Designing a minibinder for a BYS1 domain protein

A phenylalanine on a loop of the BYS1 domain protein from Ophiocordyceps australis meets both helices of our 64-residue starting binder. Everything said here about structures and binding comes from computed predictions, not measurements.

Target sequence, possibly one domain of the protein: MVLFSLGLVVTAAAATAAHGTSVDKSNNKGFGYAQVVNECDFQLTVYSVGQFQRGPFYVETGSTWAEQMWRDPVAGGIAIKVLPKNNESDALGGAHTVFAYNANQPEGNLNYDLTNVFKPDVFAGHAMEMRAGPGCPVVYWPEGHATQSAGRACQGGVTSNLTLTICKDFD

Starting binder: MSTEELLKKIKEEAERFKKENKPAAFKAVFLSYLEQIYKKNPYGLSEEEEKLEEEILKIIEEFK

Structure prediction before any mutation:
Amino acid sequence: MVLFSLGLVVTAAAATAAHGTSVDKSNNKGFGYAQVVNECDFQLTVYSVGQFQRGPFYVETGSTWAEQMWRDPVAGGIAIKVLPKNNESDALGGAHTVFAYNANQPEGNLNYDLTNVFKPDVFAGHAMEMRAGPGCPVVYWPEGHATQSAGRACQGGVTSNLTLTICKDFD
Amino acid sequence: MSTEELLKKIKEEAERFKKENKPAAFKAVFLSYLEQIYKKNPYGLSEEEEKLEEEILKIIEEFK
Repeated sequence: MVLFSLGLVVTAAAATAAHGTSVDKSNNKGFGYAQVVNECDFQLTVYSVGQFQRGPFYVETGSTWAEQMWRDPVAGGIAIKVLPKNNESDALGGAHTVFAYNANQPEGNLNYDLTNVFKPDVFAGHAMEMRAGPGCPVVYWPEGHATQSAGRACQGGVTSNLTLTICKDFD
Repeated sequence: MSTEELLKKIKEEAERFKKENKPAAFKAVFLSYLEQIYKKNPYGLSEEEEKLEEEILKIIEEFK
């Protein structure tokens, strides 16, 4: 069972109480972390969304948000919403970036993807990089939006970190 | 933005996700929209908001 600290959260899934929980997070032992690295000169707002939306989490310049990867039995995976601090896109219908993964339990393939939802693209003009473990495909968006589909898969990828870096500067 | 405009945006995103074969994790996006609706309306939904809720629930079911 995962406890949420904000909002109208009901965990327990009661059933987890009968469980879809107690299987709590135990089946993800050894999984790497999903991470959002903020290399921008502005704060980011992050939400981690499964059955319920957890957050907001605020990520300062130069800081990293991290959460051990897990599989939400209701959502089937986790969608991480990312947006700049001063964006009004917290409102319903607001634009944001989604960084999503399915971590197959207990050890298996990692599916991961990156997309912008609604316009305008919230990180337009800022490079972004989504990187999983060694040998896994990397997605690089030099201008903050897709030029082609960003969905990727990596066999065995759940045991390494999955990292989205915002404002990735190669120069 | 009107409720009708918002629903159109949400439906267009749902169709895009389906067309792009986005994984089940993206169902969570639509679950978050429901949570935002309930958060804004702790005392109940208007008829327009009930329609929005209904359509989002249909979208979520399609991810199964």

That phenylalanine is the target's F118, beside a surface of strands and loops. Each candidate carries mutations in the binder and is compared with the template, the best design so far.

1. What happens with R16->A and K27->Q? In helix 1, R16 hydrogen-bonds to target T115 and the N116 backbone; in helix 2, K27 touches target A75 and bonds to the V74 backbone. Result: the pair is predicted to impair binding severely. The model finds no reliable placement for the binder. Alanine cannot make arginine's side-chain bonds, a plausible cause, though both mutations may contribute.

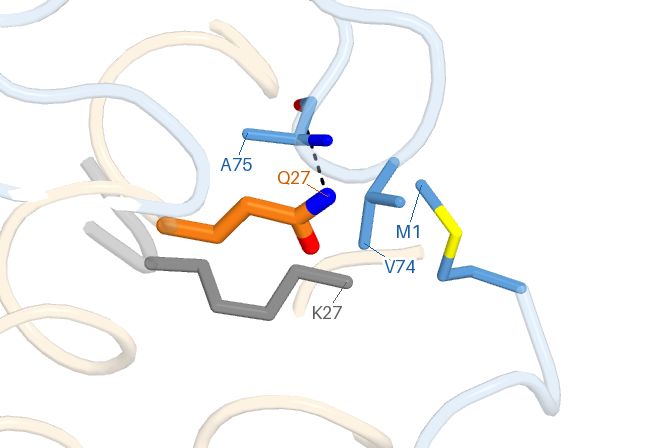
K27->Q near target V74 and A75, with the old side chain gray, the new one orange and target residues blue. Here and below, any dashes link polar atoms that lie close in one sampled model; some don't hold up in repeat predictions, and the text doesn't count them.

2. How do V29->L and I37->H fare? These helix 2 residues rest on target V98 and L92, respectively. Result: predicted binding is essentially unchanged, and the template stays. L29 keeps V98 and reaches target K81, while H37 only grazes L92. Binder Y33 gains a hydrogen bond to target H96 as K27 loses its contacts, so gains and losses may cancel.

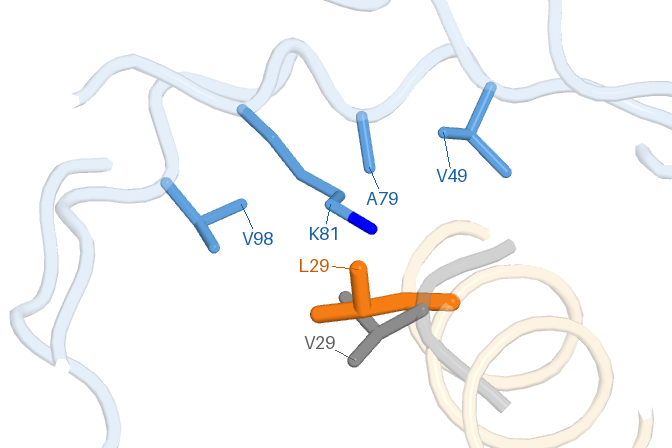
V29->L with target V49, A79, K81 and V98.

3. What about R16->L with A25->V? R16 bonds to target T115 and N116, while A25, early in helix 2, lies against target G77. Result: this candidate is far less likely to bind, by the model. L16 has no lasting contact, and V25 meets target A100, Y101 and N102 instead of G77. Losing arginine's hydrogen bonds is again a suspect.

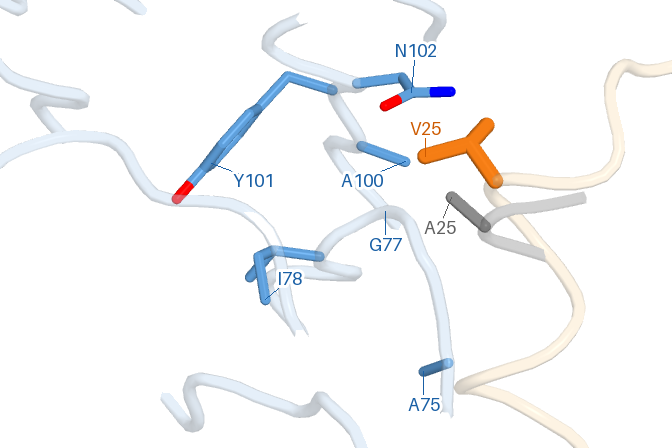
A25->V with target G77, A100, Y101 and N102.

4. Can F17->L and Q36->N, both smaller, serve? F17 in helix 1 covers target T115 and V117; Q36 in helix 2 touches target L92 and bonds to its backbone. Result: the mutations are predicted to impair binding greatly. L17 merely brushes T115, and N36 hardly reaches target Q53 and D90. Both side chains seem too short for their former partners.

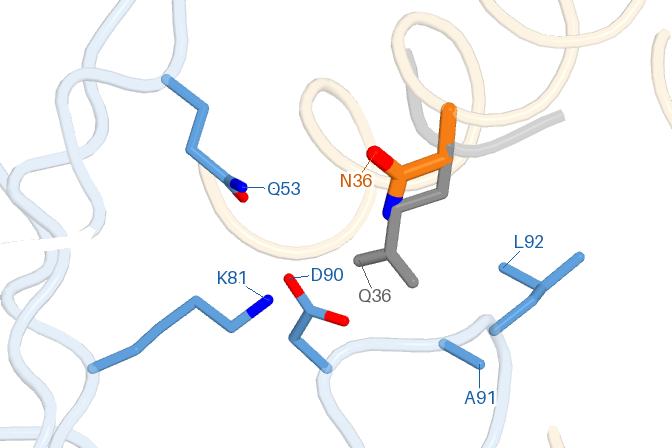
Q36->N with target Q53, D90 and L92.

5. What do the positive charges of E13->K and F26->R do? E13 in helix 1 lies on target V117 and F118; F26 in helix 2 covers target V98, A100, D113 and T115. Result: by the model, binding becomes much less likely. No dependable bound arrangement emerges. Burying arginine on a partly nonpolar patch could be costly, but the charge reversal at 13 may also matter.

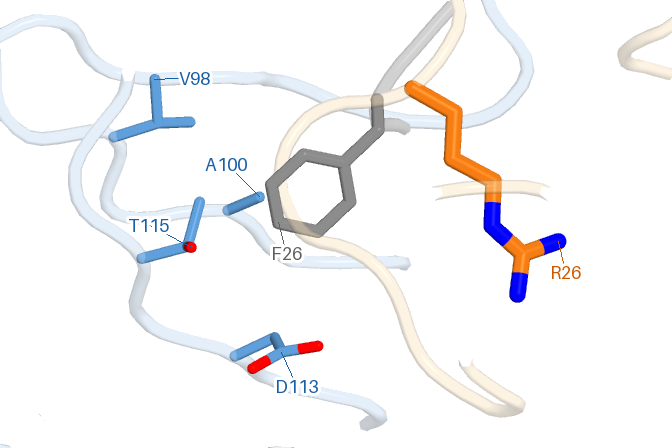
F26->R, laid onto the earlier design's pose, with target V98, A100, D113 and T115.

6. Is there room for A25->Q and Q36->Y? A25 contacts target G77, and Q36 contacts target L92 and its backbone. Result: the pair is predicted to impair binding. Q25 extends to target A100, Y101 and N102. Y36 lies on target A91 and L92 without the hydrogen bond, and binder I37 loses L92. The added bulk may disturb how helix 2 sits.

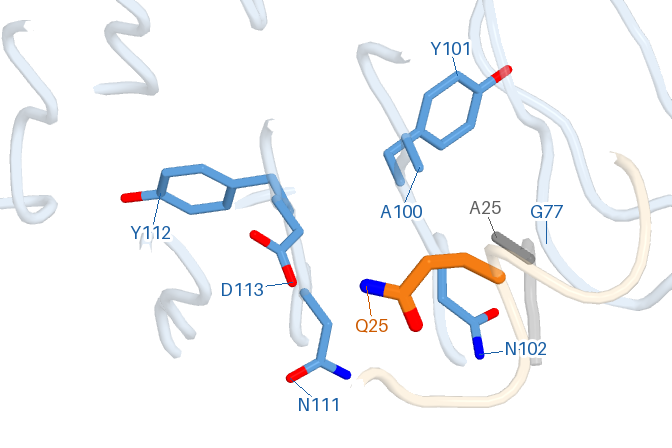
A25->Q with target G77, A100, Y101 and N102.

7. How about K22->R with A25->V? K22, in the binder's loop, touches target T115 and forms a salt bridge with D113; A25 touches target G77. Result: a large impairment of binding is predicted. R22 keeps the bridge and bonds to target S149 but leaves T115, while V25 touches only A100. With the charge pair intact, suspicion falls on the recurring valine.

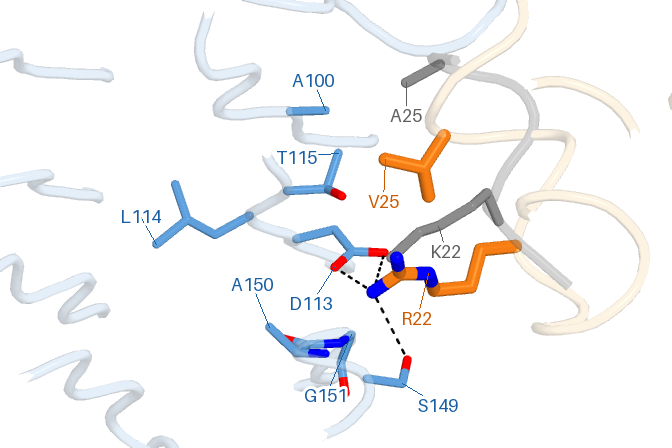
A25->V and K22->R with target A100, D113, T115 and S149.

8. And A25->V with S32->Q? A25 sits on target G77, while S32, midway along helix 2, skims target V49, Q53 and K81. Result: the candidate is less likely to bind, by the model. Q32 contacts V49 and hydrogen-bonds to Q53, while V25 again lies on target A100, Y101 and N102. Valine's branching may suit this spot poorly despite the added contacts.

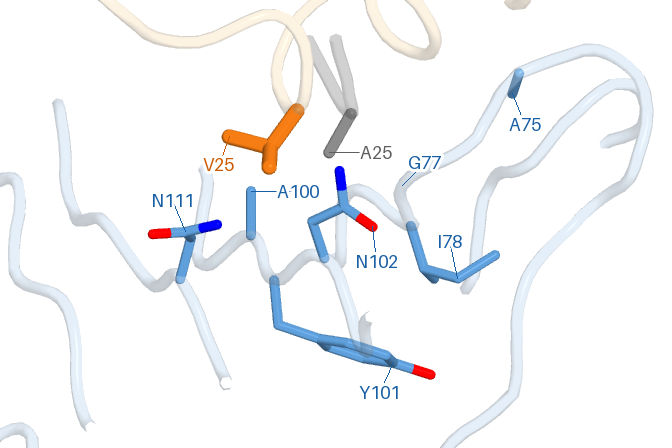
A25->V with target G77, A100, Y101 and N102.

9. What follows from A25->V and I37->G? The old residues touch target G77 and L92, respectively. Result: together they are predicted to impair binding sharply. The binder shifts: V25 lands on target V98, binder F26 leaves V98, A100 and D113, and G37 holds no stable contact. Glycine may loosen the helix, and enlarging residue 25 has accompanied a predicted loss every time.

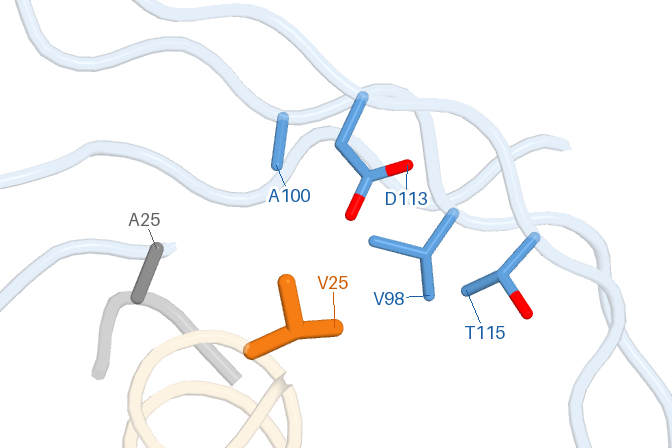
A25->V, with the old binder laid onto the new pose, near target V98, A100, D113 and T115.

10. What comes of K27->L and E35->D? K27 touches target A75 and bonds to the V74 backbone; E35 in helix 2 bonds to the backbone of target Q53. Result: the candidate is about as likely to bind, by the model, and the template stays. L27 keeps A75 without the V74 bond, which therefore looks dispensable. D35 retains its bond and adds target F52.

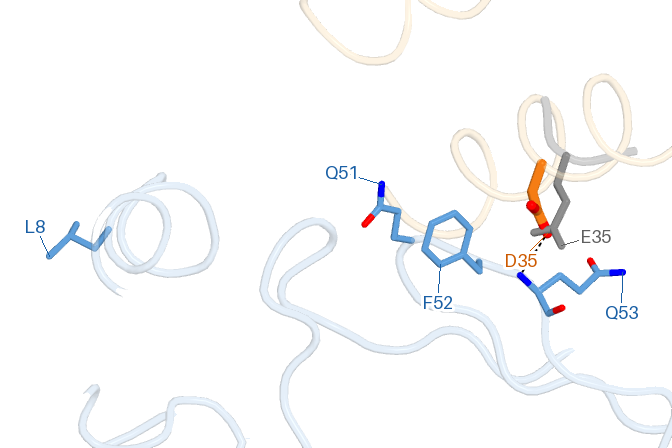
E35->D with target Q51, F52 and Q53.

11. How do the aromatics of K9->W and P23->Y fit? K9 in helix 1 touches target F118 and bonds to the G93 backbone; P23 in the loop scarcely meets target N102 and D113. Result: binding is predicted to be heavily impaired. W9 covers target V117 and F118 but loses the bond, and binder E13 leaves V117. Y23 reaches target N111, Y112 and D113. The rings may crowd their neighbors.

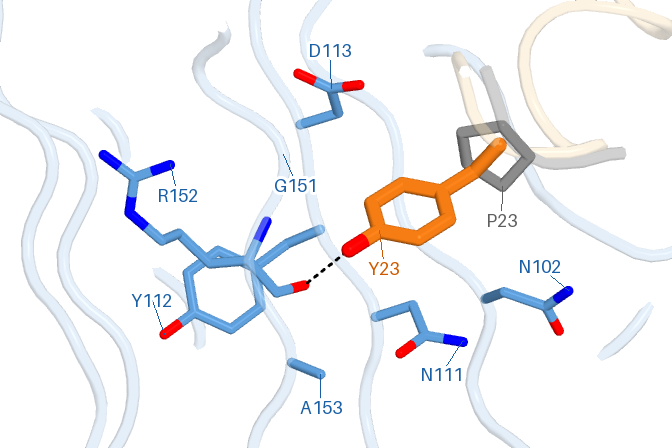
P23->Y with target N111, Y112 and D113.

12. What if we make E13->L and Q36->L? E13 rests on target V117 and F118, and Q36 bonds to the backbone of target L92. Result: the model rates this candidate less likely to bind. L13 keeps both partners; L36 touches target D90 and L92 but cannot hydrogen-bond. Every replacement of Q36 has lost that backbone bond, suggesting that it matters.

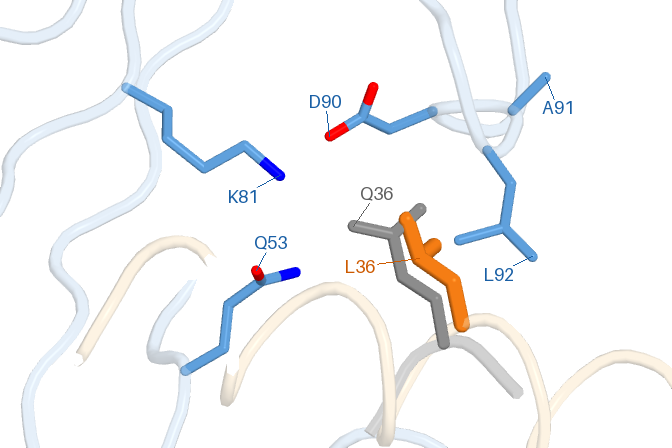
Q36->L with target D90, A91 and L92.

13. What about the polar pair E13->N and A28->S? E13 touches target V117 and F118; A28 in helix 2 touches target V49 and G50. Result: these mutations are predicted to impair binding markedly. N13 keeps only F118, while S28 retains its partners and bonds to the target's V49 and G77 backbones. Those bonds may not repay the cost of stripping water from a hydroxyl.

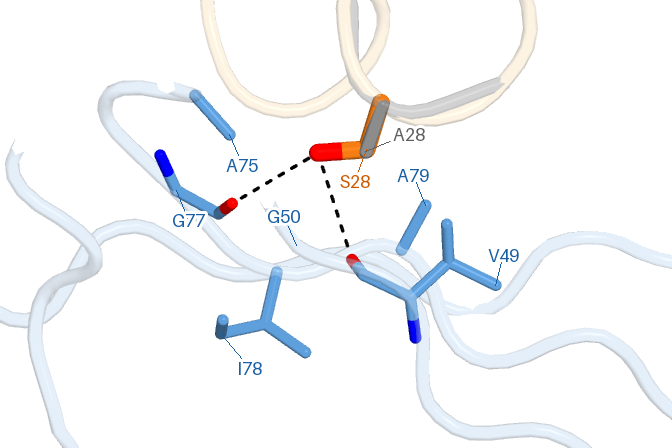
A28->S with target V49, G50 and G77.

14. How does helix 2 take A28->P and S32->G? A28 lies on target V49 and G50; S32 skims target V49, Q53 and K81. Result: the pair is predicted to improve binding and becomes the template. P28 nestles against target A75, G77, I78 and A79, while G32 just grazes V49. Binder A24 gains target A100 and Y101, and Q36 bonds to the target's D90 backbone. A25 leaves G77, and F26 leaves V98 and A100. Proline's nonpolar ring and the room glycine frees may reseat the helix, though their effects cannot be separated.

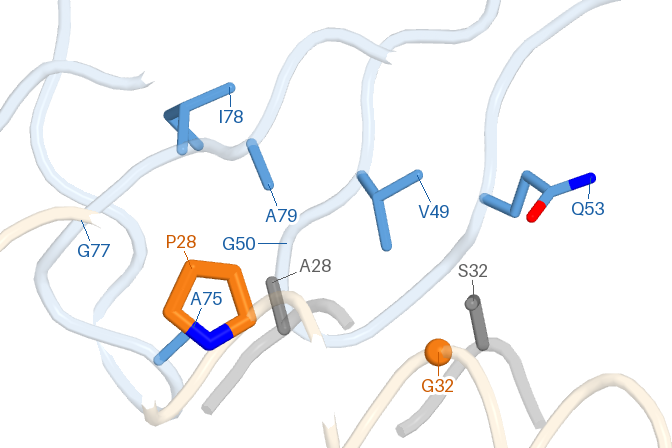
A28->P and S32->G with target V49, A75, G77, I78 and A79.

15. What do P23->K and E35->D do here? P23 now has no stable target contact; E35 touches target F52 and Q53 and bonds to the latter's backbone. Result: this candidate is more likely to bind, by the model, and both mutations carry forward. K23 also stays clear, while D35 keeps F52 and the bond. Binder P28, L31 and Y33 gain target G50, Q51 and H96, respectively. The shorter acid may allow a closer fit, but it brought no net gain alongside K27->L, so the cause is uncertain.

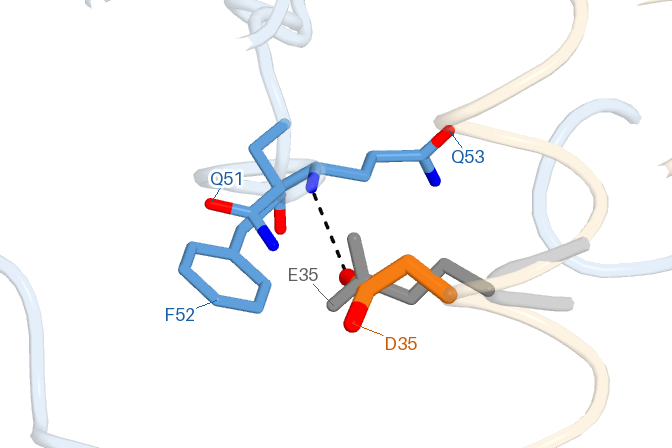
E35->D with target Q51, F52 and Q53.

16. What changes with E13->S and K27->R? E13 contacts target V117 and F118, and K27 contacts target A75. Result: predicted binding holds about level, so the template stays. S13 only brushes its partners, while R27 keeps A75 and bonds to the target's V74 backbone. Either the effects offset each other or both positions are fairly tolerant.

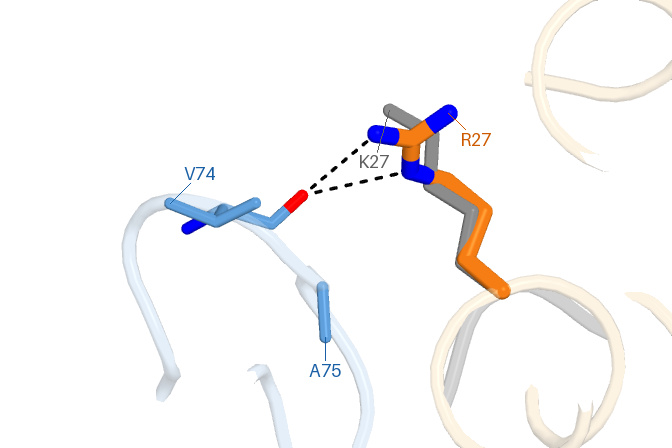
K27->R with target V74 and A75.

17. Where do F17->M and P28->K lead? F17 covers target T115 and V117; P28 sits among target G50, A75, G77, I78 and A79. Result: the candidate is much less likely to bind, by the model. M17 keeps only V117. K28 leaves G50 and bonds to target N102, while binder A24 and K27 lose their contacts. A long, charged chain may fit this nonpolar spot badly, and the missing aromatic ring may add to the loss.

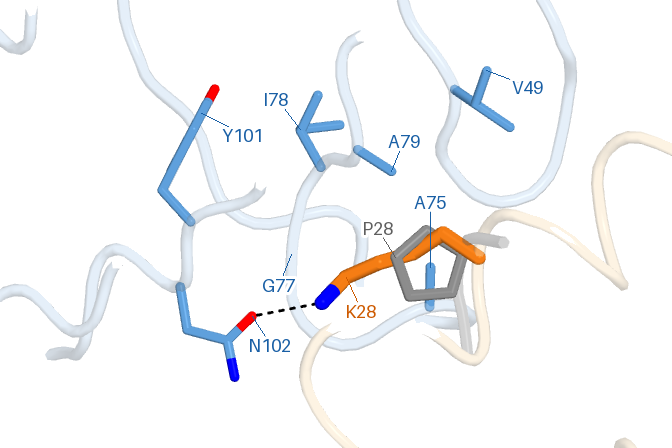
P28->K with target A75, G77, I78, A79 and N102.

The best design is candidate 15, carrying P23->K, A28->P, S32->G and E35->D. It is far more likely to bind than the start, by the model, and its interface is predicted with confidence.

Final binder: MSTEELLKKIKEEAERFKKENKKAAFKPVFLGYLDQIYKKNPYGLSEEEEKLEEEILKIIEEFK

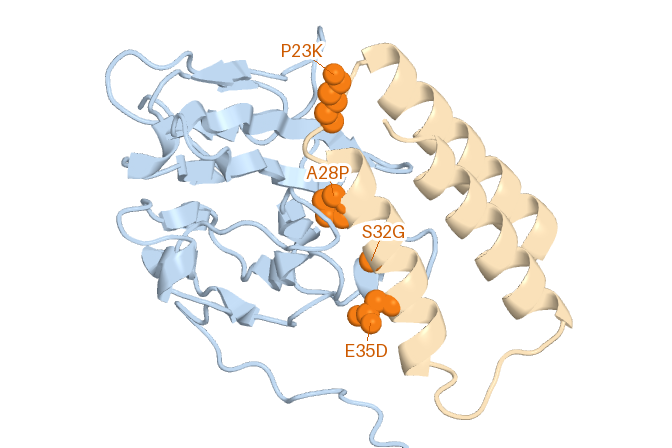
The whole final complex, with the target pale blue, the binder pale orange and side chains that differ from the start as orange spheres.

What does this target want? Mutations always came in pairs, so preferences at single positions are inferences. On helix 1 and the loop, the predictions favor aromatic F17 over target T115 and V117, hydrogen-bond donors K9 and R16 at the target's G93 and N116 backbones, and K22 opposite target D113.

On helix 2, they favor small A25, compact nonpolar P28 against target G77 to A79 together with G32, and D35 and Q36 bonding to the target's backbone. Binder L6, Y33 and I37 cover target L92. Positions 27 and 29 appear to allow some variation.

The predictions argue against enlarging residue 25, putting serine or lysine at 28, replacing R16, F17 or Q36, and placing large aromatics at 9 and 23 together. Extra contacts alone often fail to improve predicted binding.